The target was a DUF7660 domain-containing protein from Bacillota, possibly a single domain of it.

Target sequence: MDILERAGTVESREDMVQFISHLIKDYQQNKKEWANMSLEEFLSGMESWIEDCDNMLADLEGVDWNLFATILIAGSRYE

Starting nanobody, numbered sequentially along the chain: QVQLQESGGGLVQAGGSLRLSCAASGNTYSILIYGWYRQAPGKEREFVAAILVGGRTKYADSVKGRFTISRDNAKNTVYLQMNSLKPEDTAVYYCASVPSGYWGQGTQVTVSS

A model of the two together, with the target as the first chain:
Amino acid sequence: MDILERAGTVESREDMVQFISHLIKDYQQNKKEWANMSLEEFLSGMESWIEDCDNMLADLEGVDWNLFATILIAGSRYE
Amino acid sequence: QVQLQESGGGLVQAGGSLRLSCAASGNTYSILIYGWYRQAPGKEREFVAAILVGGRTKYADSVKGRFTISRDNAKNTVYLQMNSLKPEDTAVYYCASVPSGYWGQGTQVTVSS
């Protein structure tokens, strides 16, 4: 299961711990998939995605574990 | 550097169904949202549906319950299943990767009464 598919399955605290462990491995093993390699770029990716998502296509009506996992994926890849 | 290609449009009678596909190529690793938009002649382009990389979906009220968006990340492909089609669904349908601003060429959907 790739990391994007894993993000879709995160629904609990326990799932998030496992997801973050897999995200760390994804960083180590799939660097070509990471547009944002520095801490600053990662944080900027999260910021930009949250802002754009609310402004364009989706409402962030509430925070759940699935949304949090999606934001972490945005940190790795969203420009 | 992202290319989007829609397919699956056509002519269908009211009440019918169509499934649209959007294949993405190029630097797709940064695409976290796919959207479907549509534009009827003489009207502004309007939002239809979106899917986030985490699986959350959003639909315009006019299509809720009738349209379903889905994605296959391994194939970099997004689908729009359109059921219970109405003449007012007639439009050119565009796949978009938001917010990066890449758009496909569009596929015509025509629903006859």

Every structure and binding outcome here was predicted by computation, and none was measured.

## Mutant 1: K58E

K58E likely made the binder neither tighter nor looser than the starting design. In CDR2, K58 had only grazed the target's D59, whereas E58 rested against its L60. Elsewhere, binder G54 and R56 gained backbone hydrogen bonds to target T70 and N66, and binder N73 met target E5. These contacts brought no clear benefit, and the starting sequence remained the working design.

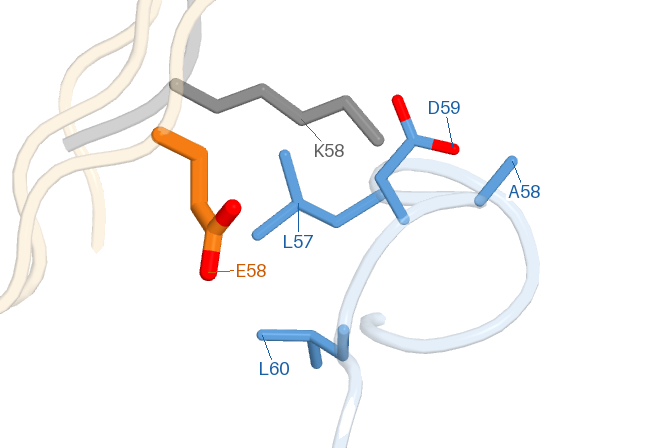
K58E near target D59 and L60, with the old side chain gray, the new one orange and target residues blue. Dashes in these pictures mark polar contacts in a single prediction; the discussion ignores those that don't recur across predictions.

## Mutant 2: K58N

With K58N, the predicted association with the target seemed to improve. Where lysine had hardly reached the target's D59, asparagine hydrogen-bonded to the target backbone at N55 and M56. A short, neutral amide can pair with exposed backbone groups while giving up less flexibility than lysine, which may explain the gain. This mutant became the working design.

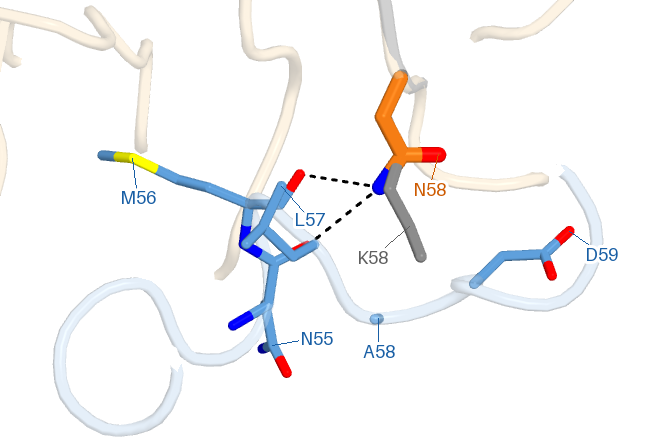
K58N near target N55, M56 and D59, with the old binder laid onto the new pose.

## Mutant 3: V98L

In silico, V98L lowered affinity for the target. V98, in CDR3, had sat against the target's helical residues D52, C53 and M56, but the leucine mutant could not be placed reliably. Leucine is also hydrophobic but reaches farther, so it may have crowded this site. Valine was kept.

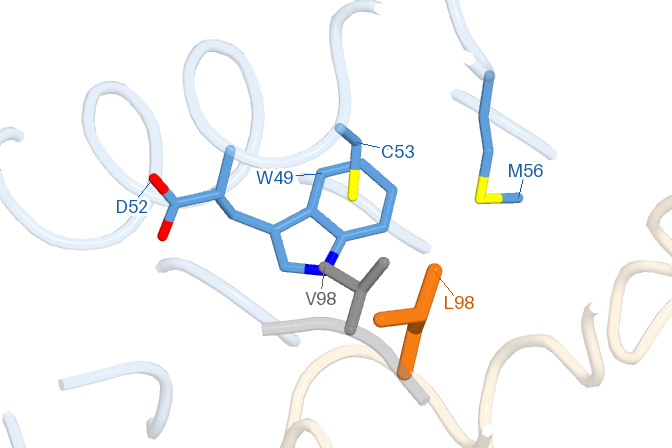
V98L beside target W49, D52, C53 and M56.

## Mutant 4: Y29S

Y29S likely made the binder tighter than the working design. This CDR1 position only brushed the target's L4, whether it held tyrosine or serine. Farther away, binder V98 gained contact with target Y78. Removing a bulky ring may have let the binder settle differently, but the local contacts did not explain the gain. Y29S was carried forward with K58N.

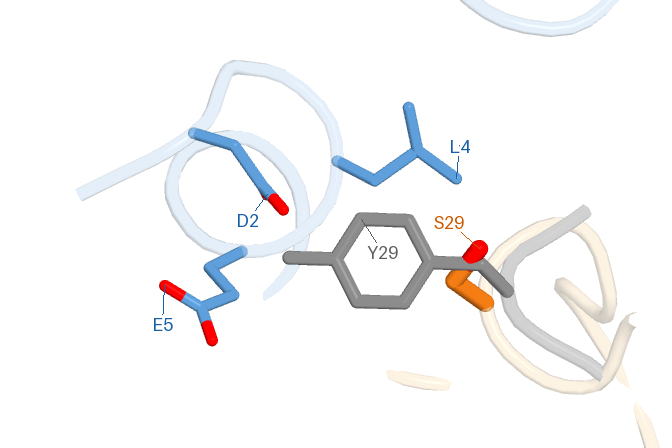
Y29S near target D2, L4 and E5.

## Mutant 5: V53A

With V53A, the modelled association seemed to deteriorate. V53, in CDR2, had lightly touched the target's G8 and T70, and alanine just reached its L4. Binder V98 also lost contact with target D52 and Y78. Valine's branched side chain may therefore have helped position the binder despite making little contact itself. The change was dropped.

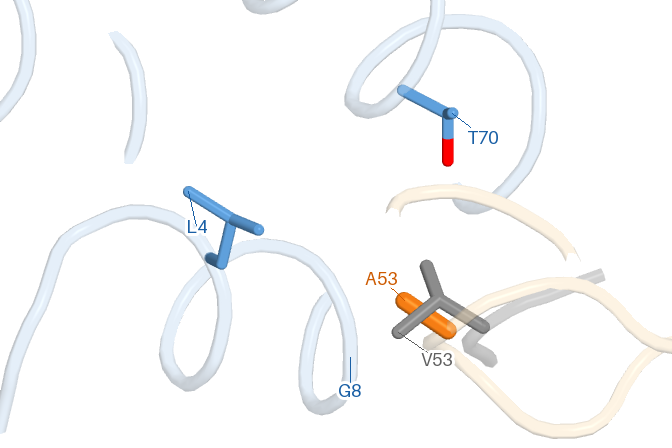
V53A near target L4, G8 and T70.

## Mutant 6: S100H

S100H sharply lowered computed affinity. S100, in CDR3, had no consistent contact with the target, yet histidine there left no dependable model of the complex. No lost contact accounted for this, though the larger ring might have disturbed the loop carrying binder V98 and P99. Serine stayed.

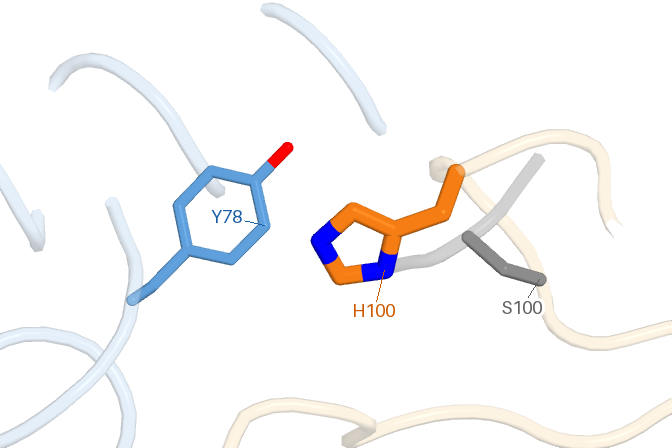
S100H near target Y78.

## Mutant 7: N58F

N58F likely made the binder much looser than the working design. N58 had hydrogen-bonded to the backbone of the target's M56 and leaned on its L60. With phenylalanine, no convincing binding arrangement emerged. Its side chain cannot make that hydrogen bond and needs more room, either of which could have mattered. The working design kept N58.

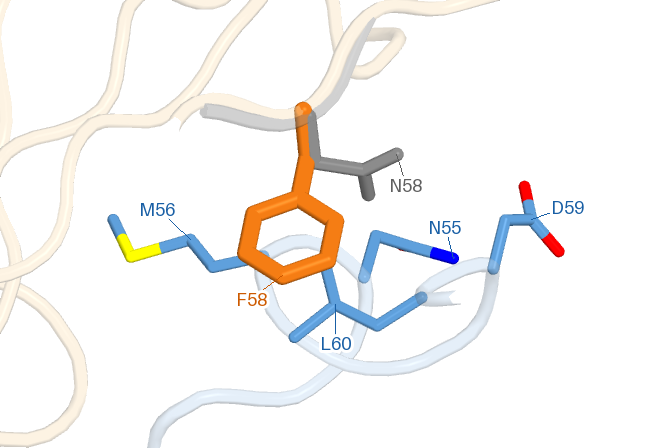
N58F near target N55, M56, D59 and L60, with the mutant laid onto the earlier design's pose.

## Mutant 8: V98A

With V98A, the association seemed to weaken in the prediction. Valine had contacted the target's D52, C53, M56 and Y78, whereas alanine retained only M56. Binder P99 picked up target W49, but binder F47 lost target N55, and N58 lost its hydrogen bond to the target's M56 backbone. Taken with V98L, this suggested a site sized for valine, which was retained.

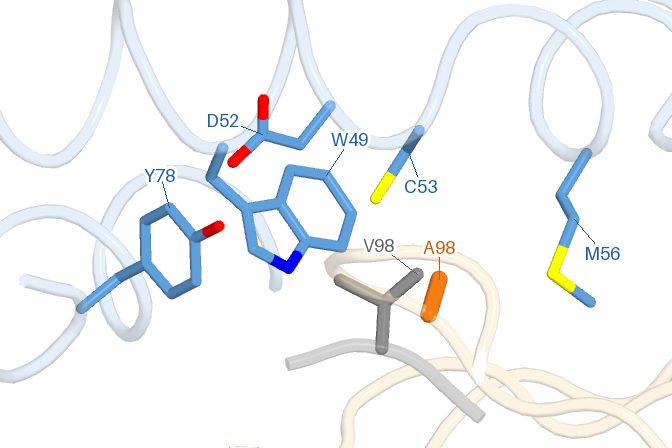
V98A among target W49, D52, C53, M56 and Y78.

## Mutant 9: G54L

In silico, G54L raised affinity substantially. G54, in CDR2, had only skimmed the target's G8 and N66. L54 made a backbone hydrogen bond to target N66 and laid its side chain against A69 and I73 on the same helix, plausibly covering a hydrophobic patch that glycine left open.

The wider interface shifted too. Binder I33 gained target L60, and the framework engaged target D59 through a hydrogen bond from Y37 and contact from F47. In exchange, F47 left target N55 and M56, and binder A50 also left M56. G54L joined the working design.

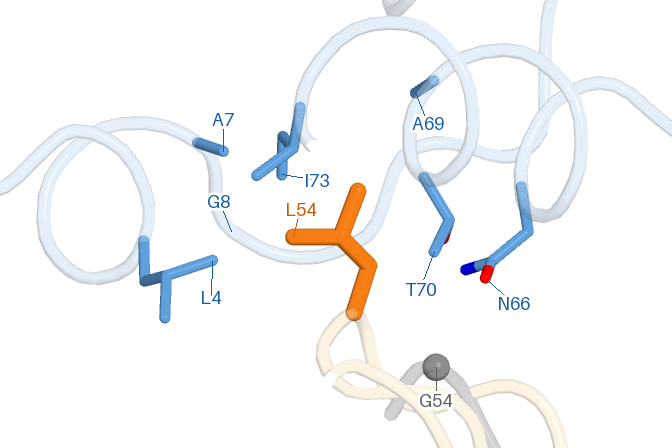
G54L beside target G8, N66, A69 and I73.

## Mutant 10: Y34M

Y34M likely loosened binding greatly relative to the working design. Y34, in CDR1, had made only glancing contact with the target's M56, and methionine made none that lasted. Binder L32 lost target T70, binder I33 lost target L60, and the hydrogen bond from binder Y37 to target D59 disappeared. The tyrosine may have been supporting its neighbours in a way flexible methionine could not, and it was kept.

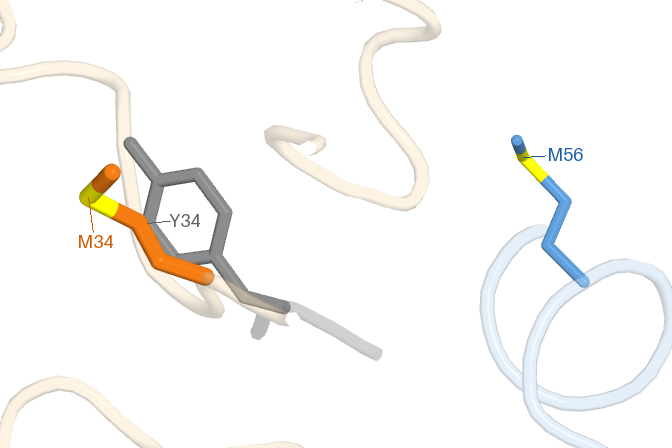
Y34M near target M56.

## Mutant 11: R56S

With R56S, the predicted association deteriorated markedly. R56, in CDR2, had hydrogen-bonded to the target backbone at L60 and G62, lain along L60, D64 and N66, and formed a salt bridge with D64. Serine only grazed D64 and N66. Binder I33 and L52 also lost target L60, and binder Y37 lost its bond to target D59. Arginine's reach and positive charge probably anchored the binder to this acidic loop, so R56 stayed.

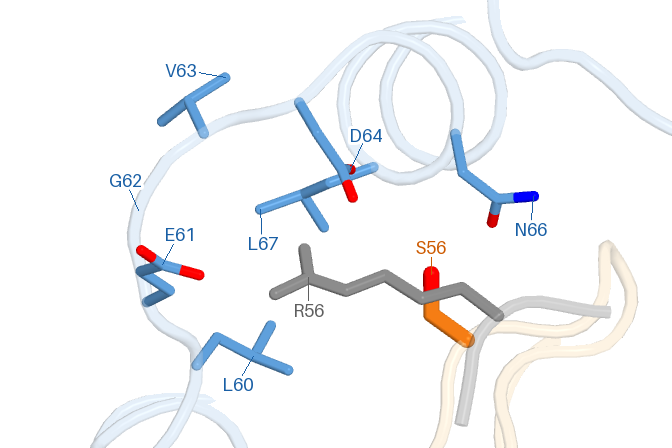
R56S beside target L60, G62, D64 and N66.

## Mutant 12: L52Y

L52Y cut modelled affinity steeply. The binder's L52, in CDR2, had nestled among the target's L60, N66, L67 and T70, whereas the tyrosine mutant found no credible fit. A rigid ring with a polar tip was probably too bulky for a site that suited leucine. The change was discarded.

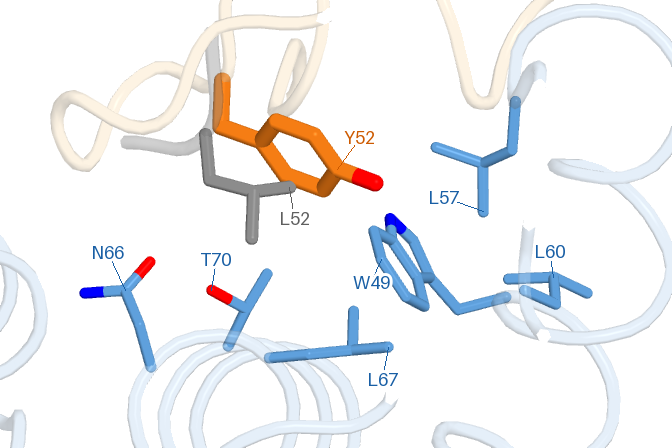
L52Y among target L60, N66, L67 and T70.

## Mutant 13: R56Y

R56Y likely made a far looser binder than the working design. The mutant's position on the target was too uncertain to read contacts from. Tyrosine is large but uncharged, and could hardly reproduce arginine's salt bridge to target D64 together with its hydrogen bonds to the L60 and G62 backbone. Alongside R56S, this suggested that neither bulk nor a hydroxyl group was enough. Arginine remained.

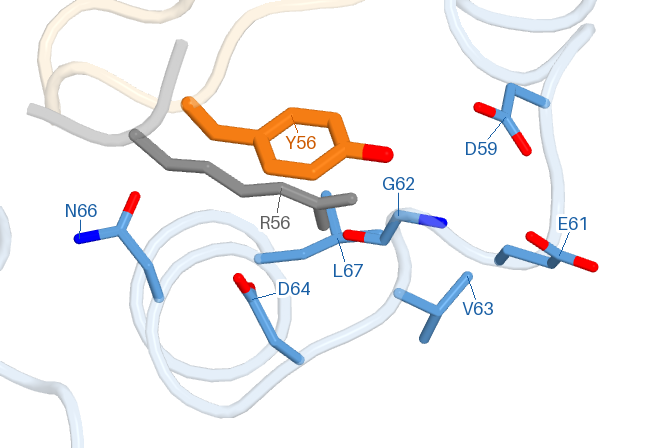
R56Y near target E61, G62, D64 and N66.

## Mutant 14: L54Q

With L54Q, the computed association seemed to worsen severely. Leucine had covered the target's A69 and I73 while making a backbone hydrogen bond to its N66, and glutamine gave no trustworthy complex. Since glutamine has the same backbone and a broadly similar size, its polar side chain was the likely problem. With the glycine comparison, this pointed to a need for hydrophobic bulk, and L54 was retained.

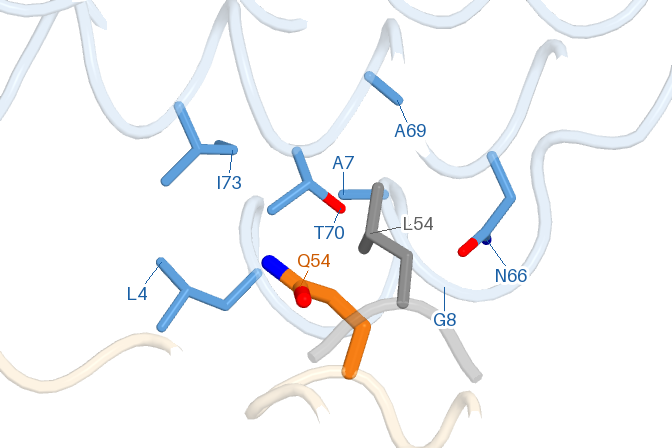
L54Q beside target N66, A69 and I73.

## Mutant 15: Y34Q

In silico, Y34Q reduced affinity by a wide margin. Glutamine lost tyrosine's faint contact with the target's M56. Binder L32 again left target T70, and binder I33 traded target M56 and L60 for L57, while binder P99 gained target W49. Both replacements for Y34 had thus unsettled L32 and I33, consistent with a supporting role for the aromatic ring. The working design was unchanged.

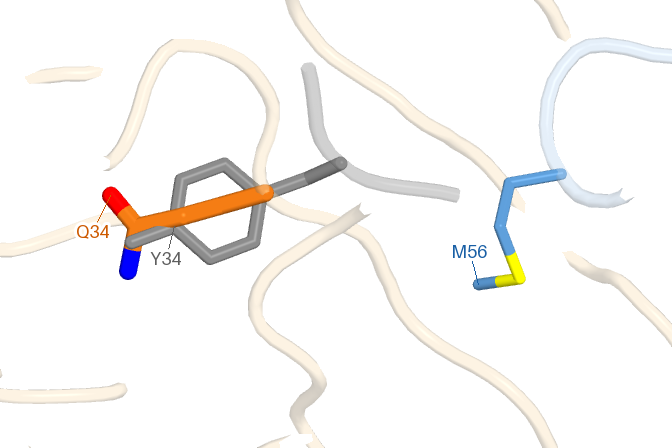
Y34Q near target M56.

## Mutant 16: N58F

N58F, now tested with L54 in place, likely made the binder much looser than the working design. Here N58 had hydrogen-bonded to the backbone of the target's D59 and still touched its L60. Phenylalanine again produced no reliable complex. Asparagine's backbone partner had shifted between designs, but the preference for a small polar side chain appeared to persist, and N58 was kept.

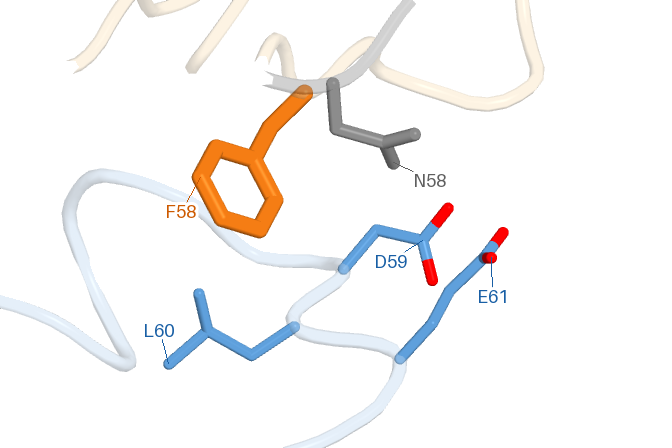
N58F near target D59, L60 and E61.

## The final design and the target's preferences

The best design overall carried Y29S+G54L+K58N and was predicted to bind far more tightly than the starting nanobody, with a confidently modelled interface.

Final sequence: QVQLQESGGGLVQAGGSLRLSCAASGNTSSILIYGWYRQAPGKEREFVAAILVLGRTNYADSVKGRFTISRDNAKNTVYLQMNSLKPEDTAVYYCASVPSGYWGQGTQVTVSS

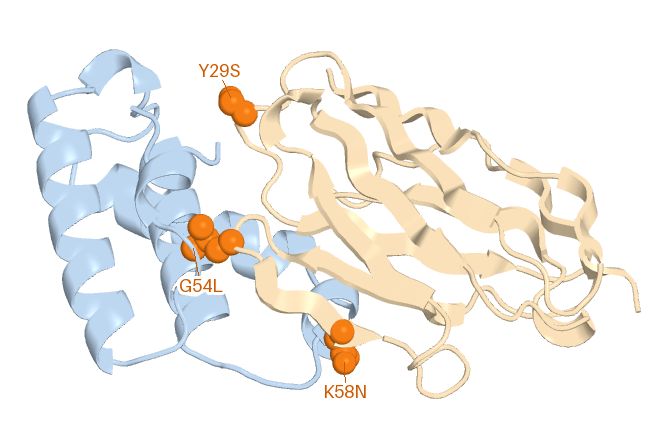
The whole final complex, with the target pale blue, the binder pale orange and side chains that differ from the start as orange spheres.

The predictions favored aliphatic side chains fitted closely to the target's helices. In CDR2, that meant leucine at 52 against target L60, N66, L67 and T70, and leucine at 54 over target A69 and I73, the source of the largest gain. In CDR3, valine at 98 suited target D52, C53 and Y78, with binder P99 also touching Y78. CDR1 contributed L32 against target W49, T70, I73 and A74, and I33 against W49, M56 and L60, though neither these two nor P99 was varied.

For polar contacts, the predictions favored arginine at binder position 56, reaching target D64 and the nearby backbone, and asparagine at 58, bonding to the backbone of target D59. The framework's Y37 and F47, also never varied, met D59 as well.

The models disfavored aromatic replacements at binder positions 52, 56 and 58, serine at 56, glycine or glutamine at 54, and either enlarging or shrinking V98. They also cautioned against treating light contact as freedom to substitute: serine did better than tyrosine at 29, but Y34, V53 and S100 each outperformed every replacement tried.